# Side-chain swaps in a nanobody against ComFB

The target was competence protein ComFB from Eubacteriales.

Target sequence: MSIKVKNVVEDIVMEVFNEVHPDLDCCTCEQCCSDIVAYALNQMRPKYVSTEKGALFSKTTAAFDSSYKMEVIKVIAEGARVVKENPRH

Starting nanobody, numbered sequentially along the chain: QVQLQESGGGLVQPGGSLRLSCAASGRTVSDDLTSWFRQAPGKEREFVAVARFNIRLRFYADSVQGRFTVSRDDAKNTVYLQMNSLKPEDTAVYYCAIDERPRPGPEFDYWGQGTQVTVSA

Predicted structure:
């Protein structure tokens, strides 16, 4: 028996992060970027799906929901601030 | 107390430009998440732009990308929304908002009173 589930919020947060990441004024090494994304994901409600159709539907719905994109931006911005003020380096 | 005051709205022809200002007191705008929203008659309030200047984070709604730009003047503790290539569908009351400690959800800590932008031939 093989159970397959995916949290589509991971893909959504990664897409938004990649849009803002090139200009961020904080440490952008691989670990710091991972810390920012992990912070953001821990603030977001997960959306688990078990089919490719469910994944596409959820991501498409999120892409057209400006309130949801704003929510993602808010938690990315807070994660970036935390990393900037508490660098591992 | 944190207070936000928008200004710079008005009537403009399609293709024209306006610059909105959001003057703040009580907090430094570059330290906070600052955002612009708009609300047209009979529609829900709509996200326009968001920034946190100290980390150079900026993000725009698809409908305004490439036409609108956020900026700041730290000496005046003021955030600007430069609106270029204005269209009739940009007609709305524009609000600035700041969030001291961003959390998931639609709420911002402080809101301005709004400034009217009207784009008509």

Every structure and outcome described here came from prediction rather than measurement.

1. Carrying serine 35 to tryptophan and arginine 103 to glutamine, the binder was predicted to bind far worse than the starting design, which remained the current lead. Ser35 in CDR1 had made no steady contact, while Arg103 in CDR3 had hydrogen-bonded through its backbone to target Lys74. The variant could not be placed reliably on the target, and neither swap could be blamed alone.

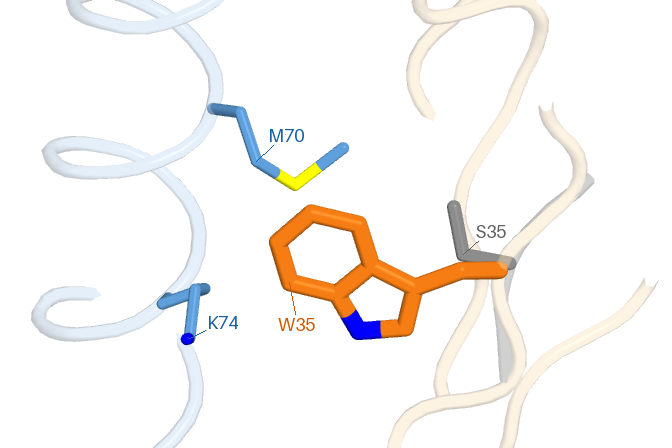
Serine 35 to tryptophan, overlaid on the earlier pose near target Met70 and Lys74, with the old side chain gray, the new one orange and target residues blue. Only one of the repeated predictions is pictured each time, with dashes for its possible hydrogen bonds; the description keeps to bonds found in a majority of the models.

2. A quick pass on arginine 103 to glutamate suggested a large loss of predicted binding. No dependable pose emerged, and the swap was dropped. The old contact did not explain this, since glutamate could offer target Lys74 the same backbone. Losing the positive charge, as also happened in step 1, may have disturbed the loop or its approach to the target.

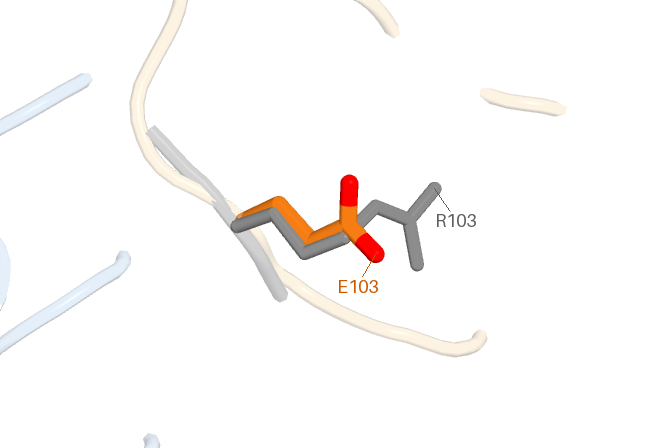
Arginine 103 to glutamate, with no target residue near enough to draw.

3. Grafting glycine 105 to aspartate and phenylalanine 108 to tryptophan onto the current lead greatly loosened its modelled grip. In CDR3, the Gly105 backbone had hydrogen-bonded to target Lys74, and Phe108 had rested against target Met70. Either larger side chain might have crowded this region, but the discarded variant gave no trustworthy structure to check.

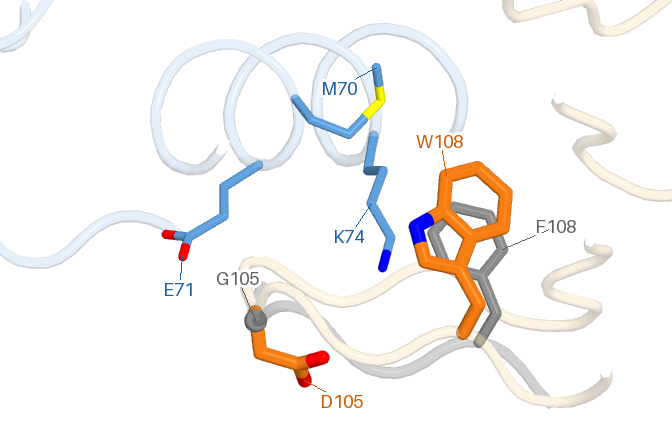
Glycine 105 to aspartate and phenylalanine 108 to tryptophan, with target Met70, Glu71 and Lys74.

4. With leucine 57 to tyrosine and aspartate 99 to glutamate, predicted binding fell far below that of the current lead. Leu57 in CDR2 had lain against target Leu24 and Ala77, and Asp99 in CDR3 had formed a salt bridge with target Lys74. Both swaps lengthened side chains, perhaps spoiling a close fit. The new pose was uncertain, and neither was kept.

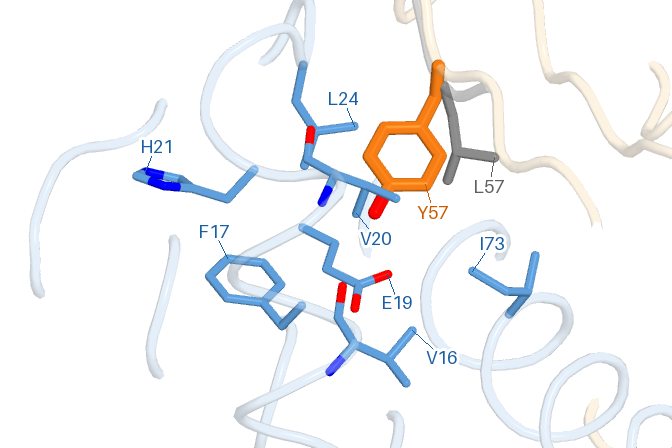
Leucine 57 to tyrosine, overlaid on the earlier pose near target residues including Val20, Leu24 and Ile73.

5. Trying serine 35 to aspartate with phenylalanine 108 to valine appeared to hurt computed binding severely, and the pair was set aside. Valine may have been too short to reach target Met70 as Phe108 had, or aspartate may have put a charge somewhere too sheltered. Without a credible pose, both remained guesses.

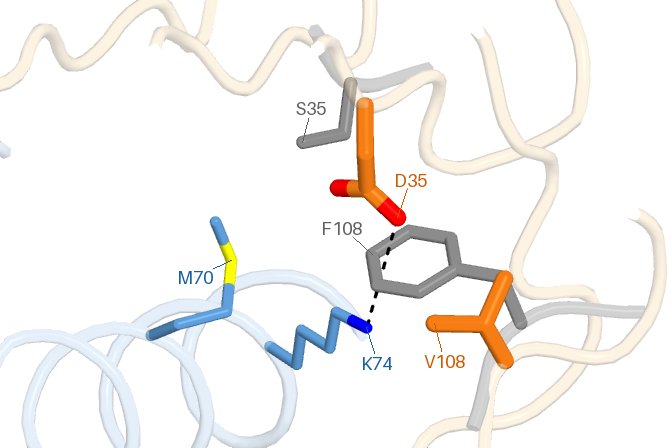
Serine 35 to aspartate and phenylalanine 108 to valine, with target Met70 and Lys74.

6. Adding arginine 56 to tyrosine and arginine 58 to valine sharply weakened the predicted grip, so the current lead stood. In CDR2, Arg56 had hydrogen-bonded to the backbone of target Asp23 and leaned on Asp25, while Arg58 had only grazed target Val20. The variant had no settled placement, and the old contacts did not reveal which swap mattered.

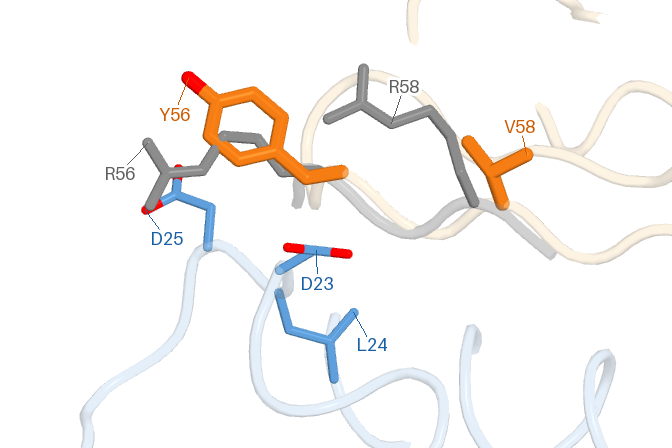
Arginine 56 to tyrosine and arginine 58 to valine, with target Asp23, Leu24 and Asp25.

7. Carrying leucine 57 to isoleucine and proline 104 to alanine, the binder was predicted to bind better and became the current lead. Ile57 kept the contacts with target Leu24 and Ala77 and added Val20, suggesting that its branching suited this hydrophobic patch. In CDR3, Pro104 had pressed against target Gln43 and Val75, whereas Ala104 only brushed them and Met44.

Elsewhere, binder Asp62 gained a backbone hydrogen bond to target Ser66, and binder Arg52 and Pro102 settled against target Ala77 and Glu78, respectively. Binder Phe59 lost touch with target Glu19, and binder Arg101 no longer sat near the like charge of target Arg81. Neither swap could be credited alone.

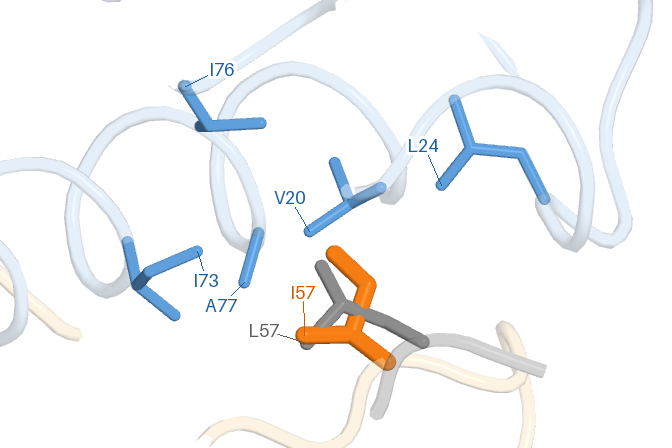
Leucine 57 to isoleucine, with target Val20, Leu24, Ile73, Ile76 and Ala77.

8. A quick pass on arginine 56 to lysine looked neutral for predicted binding, and the swap was not adopted. Lysine still lay against target Asp25 but lacked arginine's hydrogen bond to the Asp23 backbone. That bond therefore seemed to contribute little.

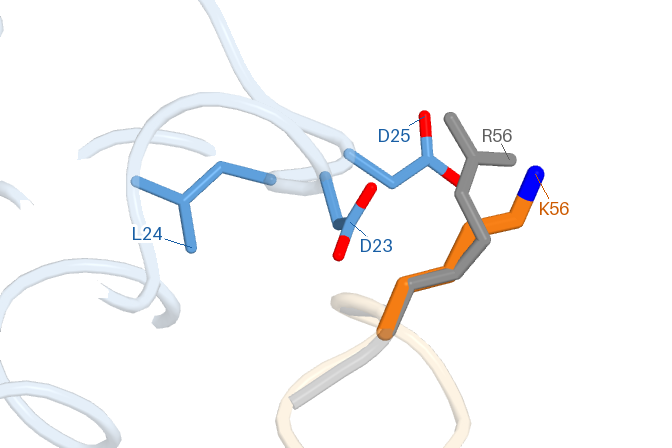
Arginine 56 to lysine, with target Asp23, Leu24 and Asp25.

9. Grafting asparagine 54 to lysine onto the current lead greatly loosened its computed grip, so asparagine stayed. This CDR2 residue had only skimmed target Asp25 and Lys84, too lightly to explain the loss. Repulsion from target Lys84 was one possibility, though no reliable pose supported it.

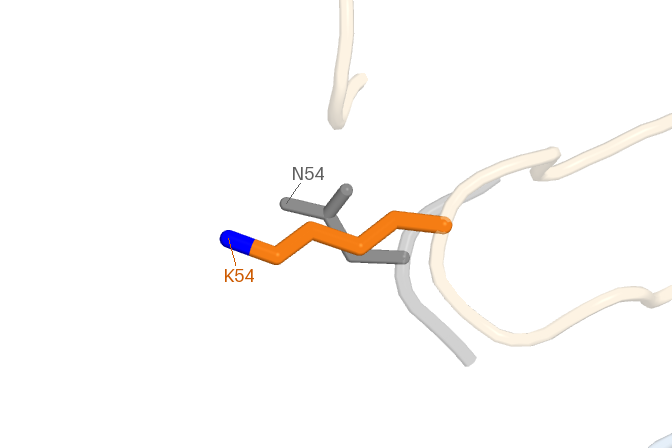
Asparagine 54 to lysine, with no target residue near enough to draw.

10. With leucine 33 to arginine, the binder was expected to bind far worse, and the current lead was unchanged. Leu33 in CDR1 had packed against target Lys74. Although the variant's position was unresolved, arginine plausibly brought bulk and positive charge beside a lysine already held by several CDR3 residues.

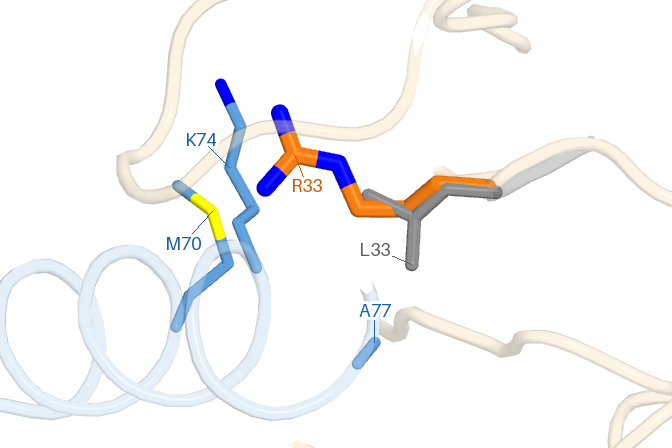
Leucine 33 to arginine, overlaid on the earlier pose near target Met70, Lys74 and Ala77.

11. Trying alanine 104 to phenylalanine helped predicted binding, and the variant became the current lead. Alanine had scarcely reached target Gln43, Met44 and Val75, but the ring nestled against Met44, Tyr68, Glu71, Val72 and Val75. Because this step changed one residue, the gain belonged to Phe104, probably through covering a largely nonpolar surface that alanine had left open.

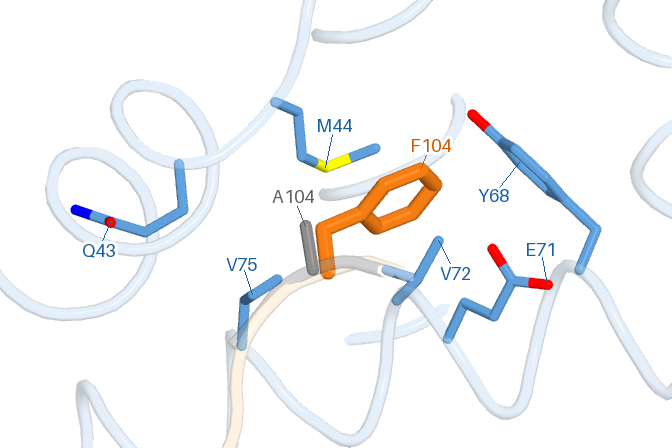
Alanine 104 to phenylalanine, with target Gln43, Met44, Tyr68, Glu71, Val72 and Val75.

12. Adding isoleucine 55 to valine and arginine 56 to glycine improved the modelled grip, and both swaps entered the current lead. Val55 preserved the backbone-to-backbone hydrogen bond with target Asp25, while its packing shifted from target Ala77 to Ala80, Arg81 and Lys84. Arg56 had rested on target Asp23 and Asp25, a loop that Gly56 hardly met. Binder Ile57 also gained contact with target Ile76. The smaller pair may have let CDR2 seat better against the helix, but their contributions were not separated.

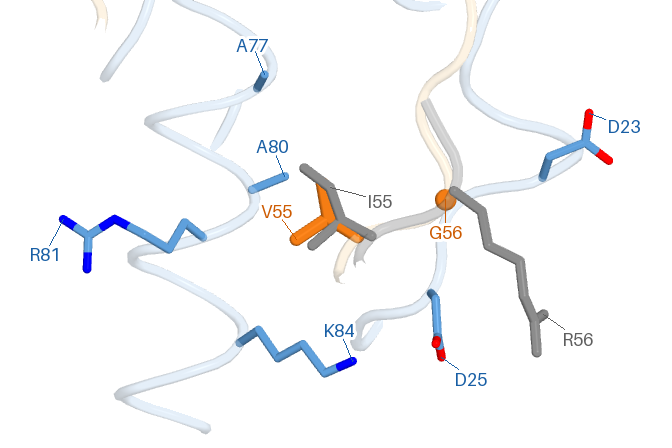
Isoleucine 55 to valine and arginine 56 to glycine, with target Asp23, Asp25, Ala77, Ala80, Arg81 and Lys84.

13. Carrying phenylalanine 59 to valine, the binder was predicted to bind far worse than the current lead, and the swap was rejected. The CDR2 ring had covered target Lys69 and Ile73, one helical turn apart. No convincing pose was found for valine, which was probably too small to span them.

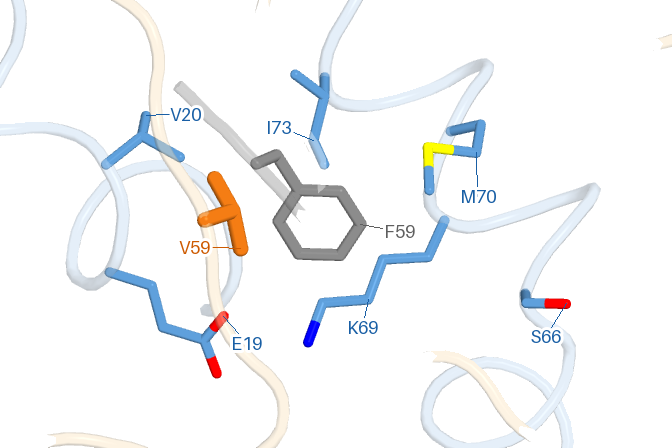
Phenylalanine 59 to valine, with target residues including Val20, Lys69 and Ile73.

14. A quick pass on arginine 52 to glutamate with asparagine 54 to serine showed little change in predicted binding, and neither was carried forward. Arg52 in CDR2 had hydrogen-bonded to the target Ala77 backbone and formed a salt bridge with Glu78, but sat near the positive Arg81. Glu52 gave up those bonds for a salt bridge with target Arg81, while keeping the packing against Ala77 and Arg81. Ser54 retained the backbone hydrogen bond that Asn54 now made to target Lys84. The gains and losses may have roughly cancelled.

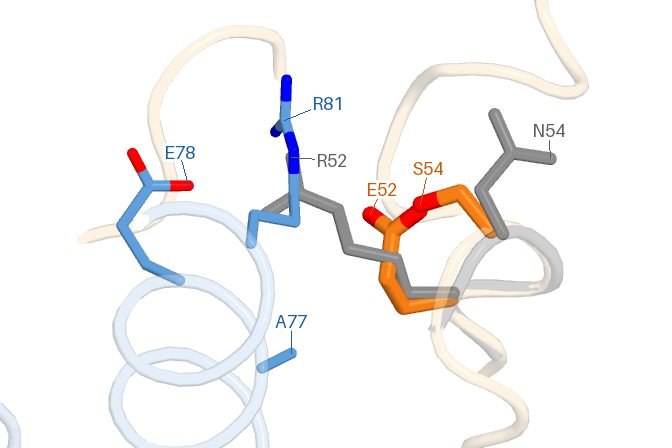
Arginine 52 to glutamate and asparagine 54 to serine, with target Ala77, Glu78 and Arg81.

15. Grafting leucine 33 to methionine onto the current lead left its computed grip about the same, so leucine stayed. Methionine kept the contact with target Lys74 and also reached Ile73 and Ala77, but binder Val50 lost its contact with Ile73. Unlike arginine in step 10, this uncharged side chain was tolerated, apparently just redistributing the packing.

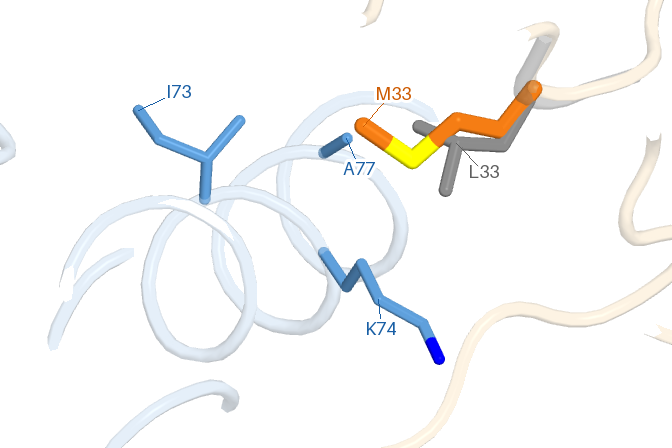
Leucine 33 to methionine, with target Ile73, Lys74 and Ala77.

16. With glycine 105 to threonine, predicted binding fell far below that of the current lead, and the swap was discarded. Gly105 had hydrogen-bonded through its backbone to target Lys74, whereas the variant could not be positioned with confidence. The loop probably needed glycine's small size or backbone freedom, an inference that also fitted aspartate in step 3.

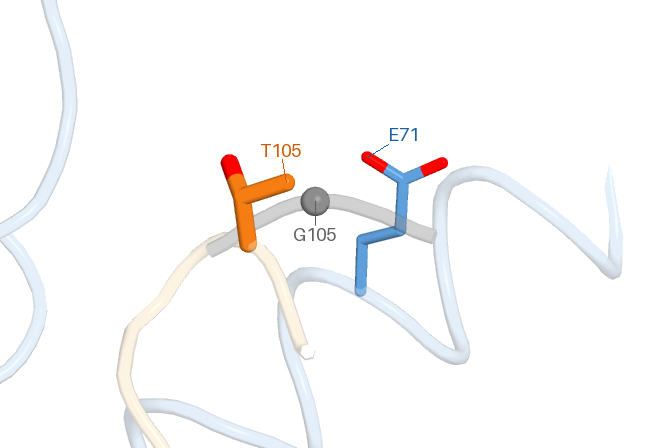
Glycine 105 to threonine, overlaid on the earlier pose near target Glu71.

The best design overall came from step 12 and differed from the start by Val55, Gly56, Ile57 and Phe104. It was predicted to bind far better than the starting nanobody, with a confidently modelled interface.

Final sequence: QVQLQESGGGLVQPGGSLRLSCAASGRTVSDDLTSWFRQAPGKEREFVAVARFNVGIRFYADSVQGRFTVSRDDAKNTVYLQMNSLKPEDTAVYYCAIDERPRFGPEFDYWGQGTQVTVSA

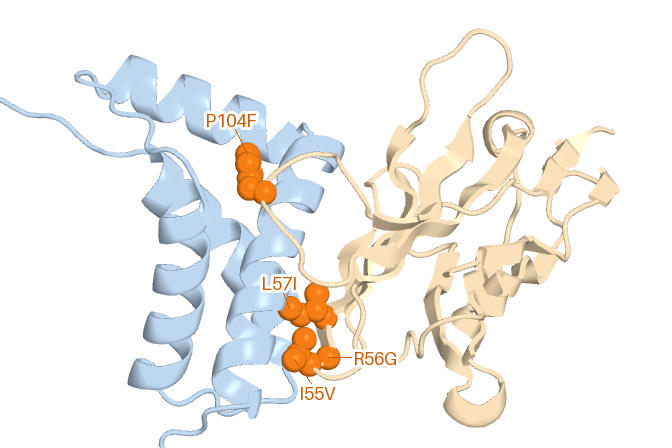
The final complex, with the target pale blue, the binder pale orange and side chains that differ from the start as orange spheres.

The predictions favored a binder that surrounded target Lys74. Binder Asp99 supplied a salt bridge, the backbones of Arg103, Gly105 and Glu107 supplied hydrogen bonds, and Leu33, Pro102 and Phe108 supplied packing. This arrangement fared best with glycine at 105, arginine at 103 and an uncharged, hydrophobic side chain at 33.

They also favored nonpolar cover around that center: an aromatic ring at binder position 104 for target Met44, Tyr68 and Val72, and another at 59 for target Lys69 and Ile73. Binder Phe37, Phe47, Val50 and Phe108 enclosed target Met70. In CDR2, branched aliphatic residues at 55 and 57 and glycine at 56 accompanied gains, though only in paired swaps. Position 52 accepted either charge, with glutamate tested only alongside Ser54.

The single swaps to avoid, according to the predictions, were arginine at binder position 33, lysine at 54, valine at 59, glutamate at 103 and threonine at 105.